# Reading a nanobody interface on FliT

An asparagine at a turn between helices stands out on this site of FliT, a flagellar protein from Thiomicrorhabdus. The starting nanobody hydrogen-bonds to it from both CDR1 and CDR3, and CDR3 continues across the neighboring helices. All structures and outcomes here come from computation, not from experiment.

Target sequence: MDSLEMIKLQLLSHSKNMLNAAQKKDWDRFAALESSWMTLLQHSVSCYGNQLMKIGEELIKDNQKIQACVASQQKKLLKELDKNTKNISSIKSYLK

Starting nanobody: QVQLVESGGGLVQAGGSLRLSCAASGSVNNNDDVGWYRQAPGKERELVAAIKGDGSINYADSVKGRFTISRDNAKNTVYLQMNSLKPEDTAVYYCNFKILEIIDGNLEPVDYWGKGTPVTVSS

Residues are numbered sequentially along each chain, without an antibody numbering scheme, so that asparagine is target N50. Mutations are always in the nanobody. Each design is compared with the parent sequence, the best one found up to that point.

## CDR3 beside target W37

G105P is computed to be strongly unfavorable. In the parent, the backbone of G105 hydrogen-bonds to target W37, whereas the mutant has no reliable binding pose. Proline restricts backbone angles and lacks an amide hydrogen, and either property could disturb this part of CDR3.

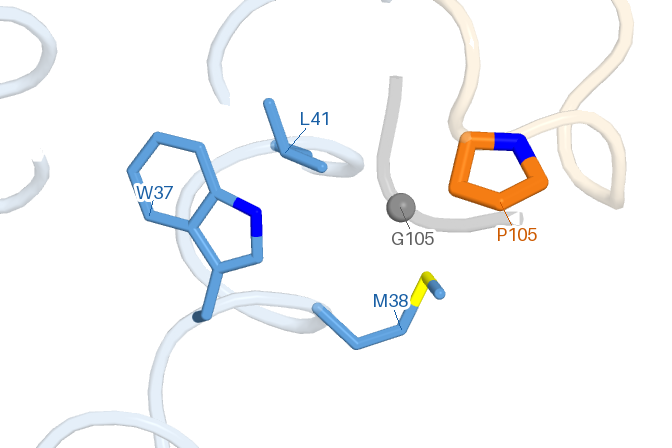
G105P overlaid on the parent's pose near target W37, M38 and L41, with the old side chain gray, the new one orange and target residues blue. These views use one predicted model apiece and draw its polar contacts as dashes; the description keeps to bonds found in a majority of the models.

Together, D32H, G105Y and L107H are predicted to impair binding severely, and the complex cannot be modelled with confidence. D32 only grazes target N50 in the parent, but L107 rests against target L41, V45 and G56. A polar histidine may suit that nonpolar surface poorly, though the blame cannot be assigned to one mutation.

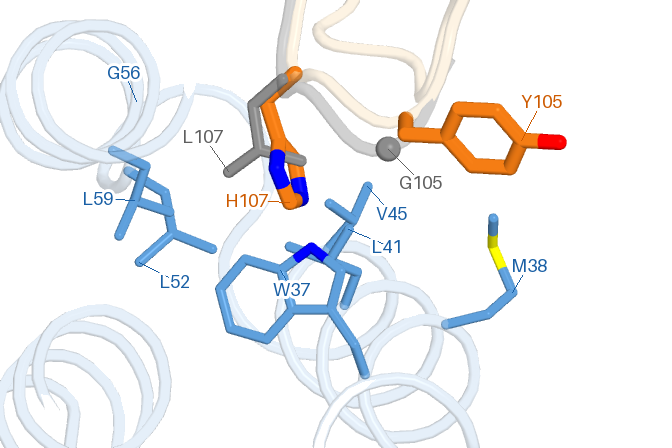
L107H and G105Y overlaid on the parent's pose, with target W37, M38, L41, V45 and L59.

The combination of N29F, I99S and G105F is also predicted to be highly deleterious, with no dependable pose. Phenylalanine cannot reproduce a side-chain hydrogen bond from N29 to the backbone of target S46, and it adds considerable bulk at position 105. I99 hardly meets the target, so any effect of serine there may be indirect.

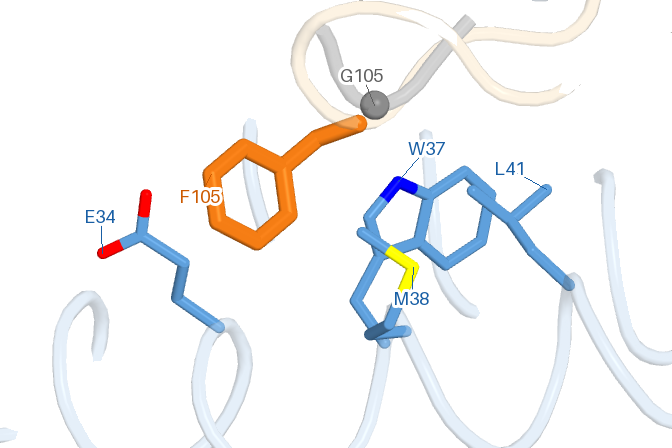
G105F with target E34, W37, M38 and L41.

## CDR2 at the turn

With G53Y, predicted affinity increases. The nanobody's glycine only brushes target Q51, while tyrosine lies against both N50 and Q51, plausibly because a flat ring can cover their amide groups. This seems to outweigh some losses in CDR1, where N31 gives up hydrogen bonds to the backbone of target C47 and N50, and D33 no longer packs against N50. The design becomes the parent sequence.

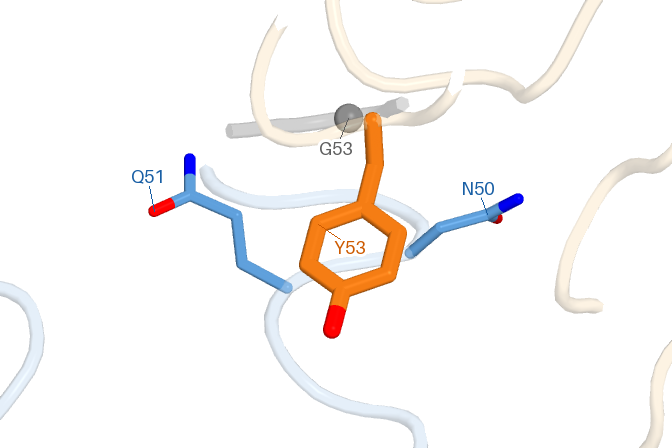
G53Y with target N50 and Q51.

## The margins and center of the site

G105D is predicted to be harmful. Aspartate keeps the backbone hydrogen bond to target W37 and even packs against that residue, but it places a negative charge near target E34. Repulsion is a likely cause, although nanobody N29 also loses its hydrogen bonds to the backbone of target V45 and S46.

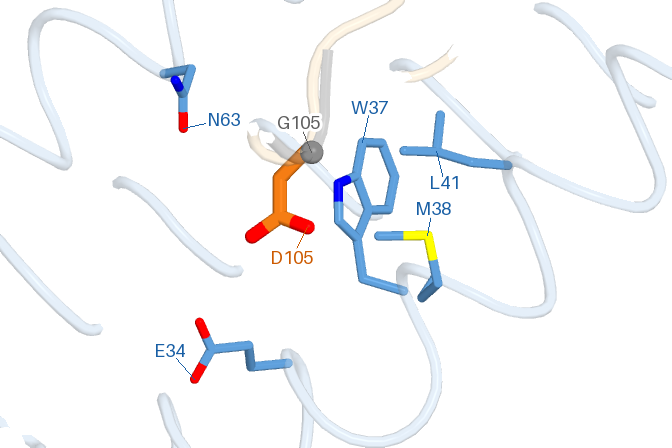
G105D with target E34, W37, M38, L41 and N63.

Predicted affinity decreases with N29D. Asparagine hydrogen-bonds to the backbone of target V45 and S46, while aspartate finds no lasting contact. The two have nearly the same shape, but aspartate cannot donate a hydrogen bond to a carbonyl, and its charge may be unwelcome near these backbone oxygens.

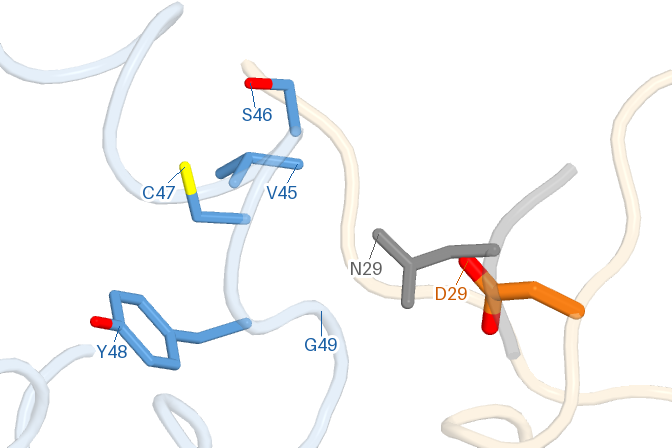
N29D with target V45, S46, C47, Y48 and G49.

A design carrying D33N, Y53A and L100N is computed to be very unfavorable and yields no trustworthy pose. All three positions meet target N50 in the parent. The mutations neutralize its hydrogen-bond partner D33, remove the covering tyrosine ring, and put a polar group where L100 lies against target L52 and M53. Their separate costs are unknown.

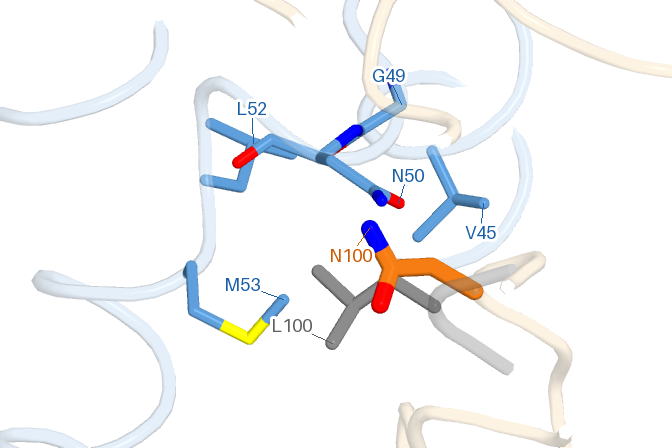
L100N overlaid on the parent's pose, with target V45, G49, N50, L52 and M53.

E101Q, G105K and E108R together are predicted to improve binding. K105 keeps the backbone hydrogen bond to target W37, forms a salt bridge with E34 and packs against M38. R108 reaches target I60, where glutamate had no stable contact, and position 101 stays out of contact.

The salt bridge fits the earlier result with aspartate, but the gain belongs to the set, which also makes CDR3 more positive overall. Nanobody N29 loses its hydrogen bonds to target V45 and S46, so these appear dispensable here. All three mutations join Y53 in the parent sequence.

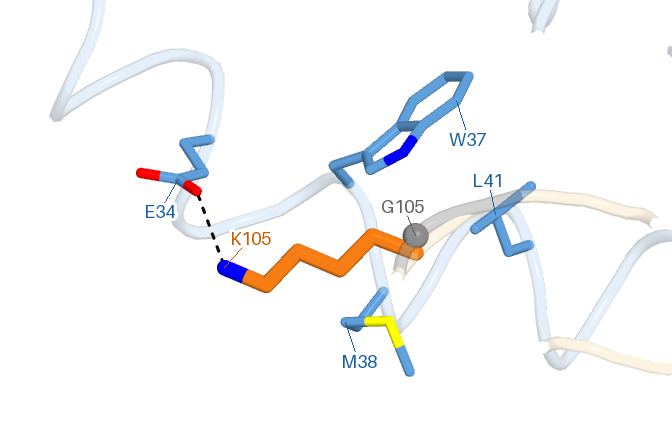
G105K with target E34, W37, M38 and L41.

## The nonpolar helix face and the adjoining turn

L107I is predicted to impair binding. Isoleucine retains leucine's contacts with target L41, L52 and L59 and adds G56. Nearby, nanobody N106 gains contact with target L59, while L100 loses target G49. These contacts do not readily explain the decline, though branching closer to the backbone may fit less comfortably.

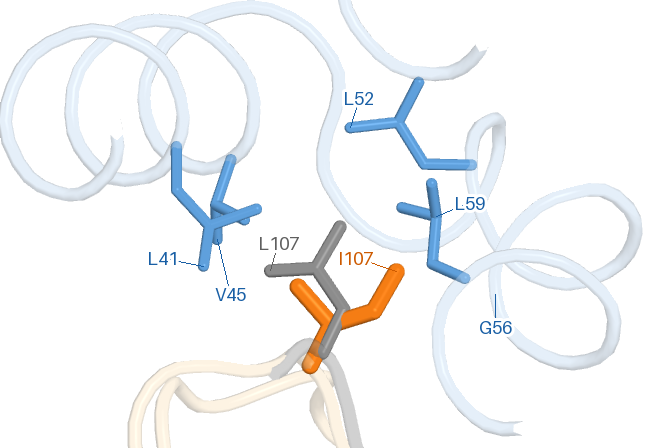
L107I with target L41, V45, L52, G56 and L59.

Combining N29D, Y53Q and I99S makes predicted affinity decrease sharply, and no convincing pose emerges. N29 and I99 only skim the target in this parent, whereas Y53 covers target N50 and Q51. Losing the ring is a reasonable suspect, but N29D was unfavorable alone in an earlier parent, and I99S could alter the loop.

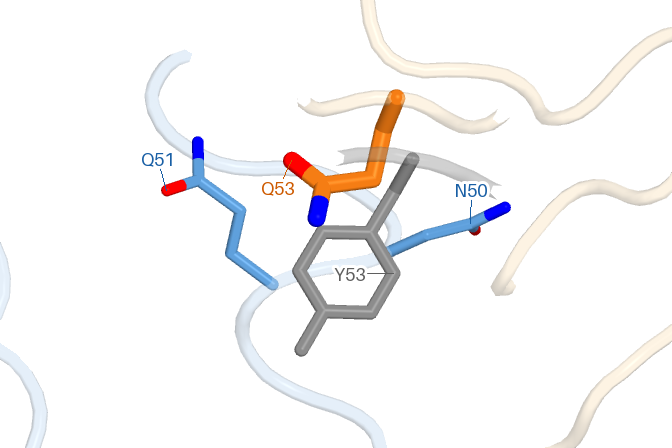
Y53Q with target N50 and Q51.

L100E, I102L and R108F are jointly predicted to be very harmful, leaving the binding mode uncertain. In the parent, L100 lies along target G49, N50, L52 and M53, I102 covers M38, L41, Q42 and V45, and R108 touches I60. Burying a carboxylate in place of L100 looks especially costly, but this design does not isolate that effect.

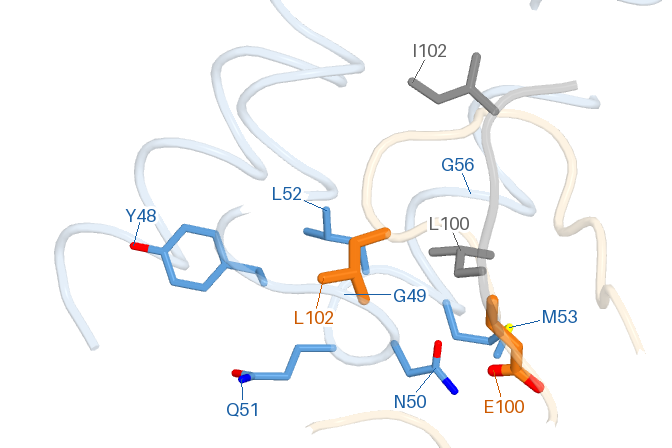
L100E and I102L overlaid on the parent's pose, with target Y48 through M53 and G56.

The reversion Y53G is computed to be unfavorable. Packing against target N50 and Q51 dwindles to a faint touch on Q51, and nanobody I102 loses target V45. Nanobody N31 and D33 recover contacts with N50, evidently without compensating. Tyrosine is thus preferred to glycine in two different backgrounds.

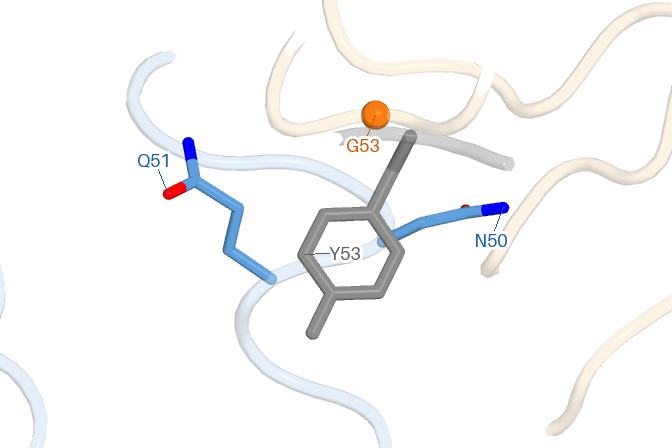
Y53G with target N50 and Q51.

I102Y is predicted to be roughly neutral. Tyrosine keeps the contacts with target M38, L41 and Q42 but gives up V45, which nanobody L100 now touches. Elsewhere, N29 regains a hydrogen bond to target S46, while K105 and L107 lose target M38 and L59, respectively. The position seems to have room for a ring without profiting from it, and the parent keeps isoleucine.

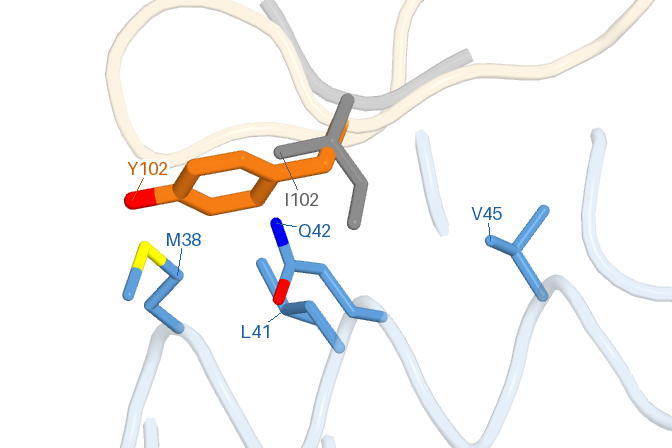
I102Y with target M38, L41, Q42 and V45.

## Around target M53, I60 and N50

P109I is predicted to be strongly beneficial. Proline touches only target M53, while isoleucine spans M53 and I60. Its neighbors adjust too: K98 gains target M53, L107 gains I60, and N31 hydrogen-bonds to the backbone of N50. Meanwhile, N31 stops packing against target Y48, and L100 against G49 and N50.

Fuller cover of the nonpolar patch probably helps, and removing proline's constraint may let CDR3 settle differently. I109 is carried into the parent sequence.

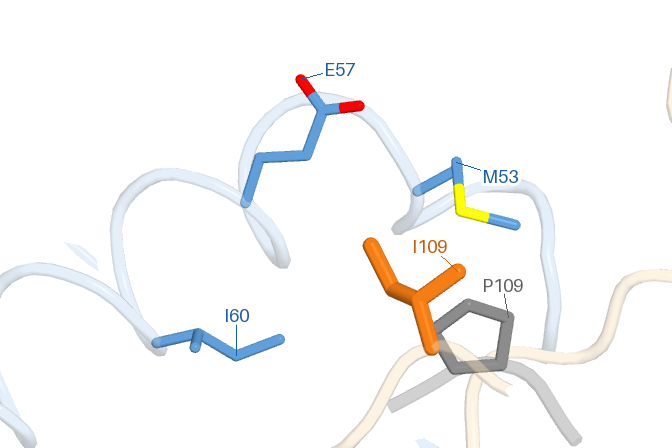
P109I with target M53, E57 and I60.

With L107F, predicted affinity decreases steeply. The ring keeps target L41, G56 and L59 and reaches L11, V45 and L52, but leaves I60. Both K98 and L100 lose target M53, and N31 loses its hydrogen bond to the N50 backbone. L100 regains target G49 and N50, and K105 recovers a salt bridge to E34 that the parent lacks. The ring appears to shift CDR3 away from M53 and I60, showing that touching more residues need not mean a better fit.

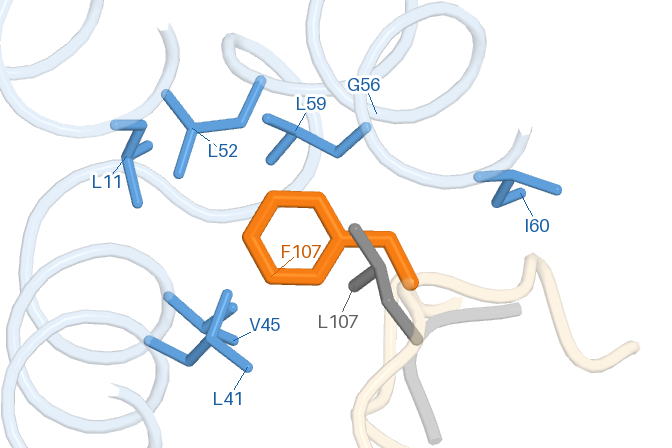
L107F with target L11, L41, V45, L52, G56, L59 and I60.

D33E is computed to be highly unfavorable. Aspartate hydrogen-bonds to target N50, whereas glutamate scarcely reaches a contact with it, and nanobody Y53 shifts from target Q51 to M53. Because the charge is unchanged, the extra methylene probably misplaces the carboxylate.

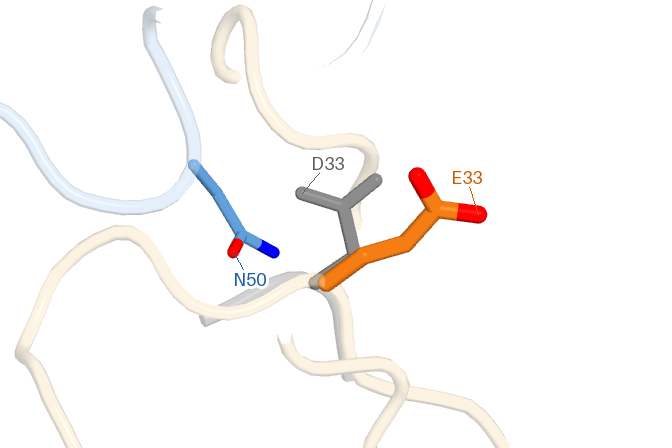
D33E with target N50.

L107W is predicted to be severely deleterious. Leucine sits against target L41, G56, L59 and I60, but tryptophan gives no credible pose. Taken with the isoleucine and phenylalanine results, this suggests a space that is selective for both size and shape.

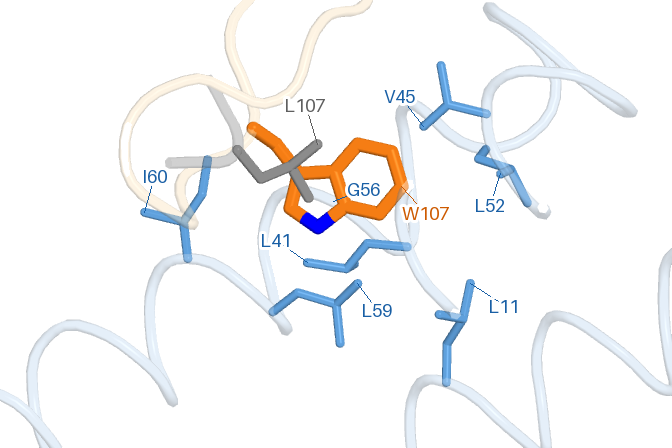
L107W with target L11, L41, V45, L52, G56, L59 and I60.

## What the site favors

The best design carries G53Y, E101Q, G105K, E108R and P109I. Its interface is modelled with confidence, and it is predicted to bind much better than the starting nanobody.

Final sequence: QVQLVESGGGLVQAGGSLRLSCAASGSVNNNDDVGWYRQAPGKERELVAAIKYDGSINYADSVKGRFTISRDNAKNTVYLQMNSLKPEDTAVYYCNFKILQIIDKNLRIVDYWGKGTPVTVSS

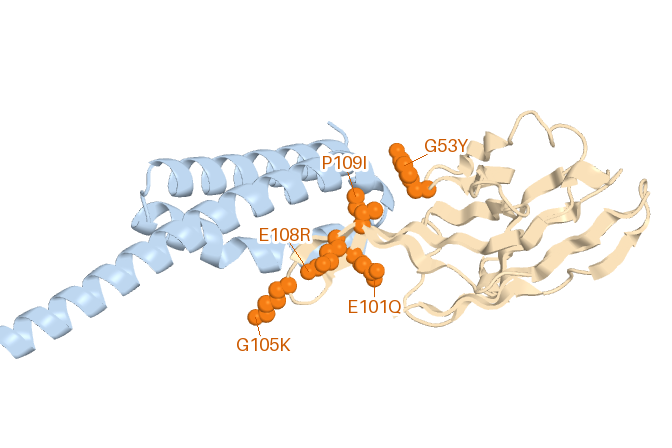
The final complex, with the target pale blue, the nanobody pale orange and side chains that differ from the start shown as orange spheres.

At target N50, the predictions favor precise hydrogen bonding. The nanobody supplies it through the short carboxylate of D33, the backbones of K98 and L100, and N31, which engages the target backbone at Y48 and N50. They also favor tyrosine over glycine at nanobody position 53, covering target N50 and Q51.

Along the helices, the predictions favor well-fitted aliphatic side chains: L100 against target L52 and M53, L107 against L41, G56, L59 and I60, and I109 across M53 and I60. Position 102, facing target M38, L41 and Q42, accepts isoleucine or tyrosine. The more positive CDR3 is favored as a set, although Q101, K105 and R108 are not among the final model's steady contacts.

The predictions argue against lengthening D33 to glutamate, replacing L107 with isoleucine or a large aromatic, introducing aspartate at 29, and placing proline or aspartate at 105. Polar or charged replacements for L100 also look risky, though they appear only alongside other mutations.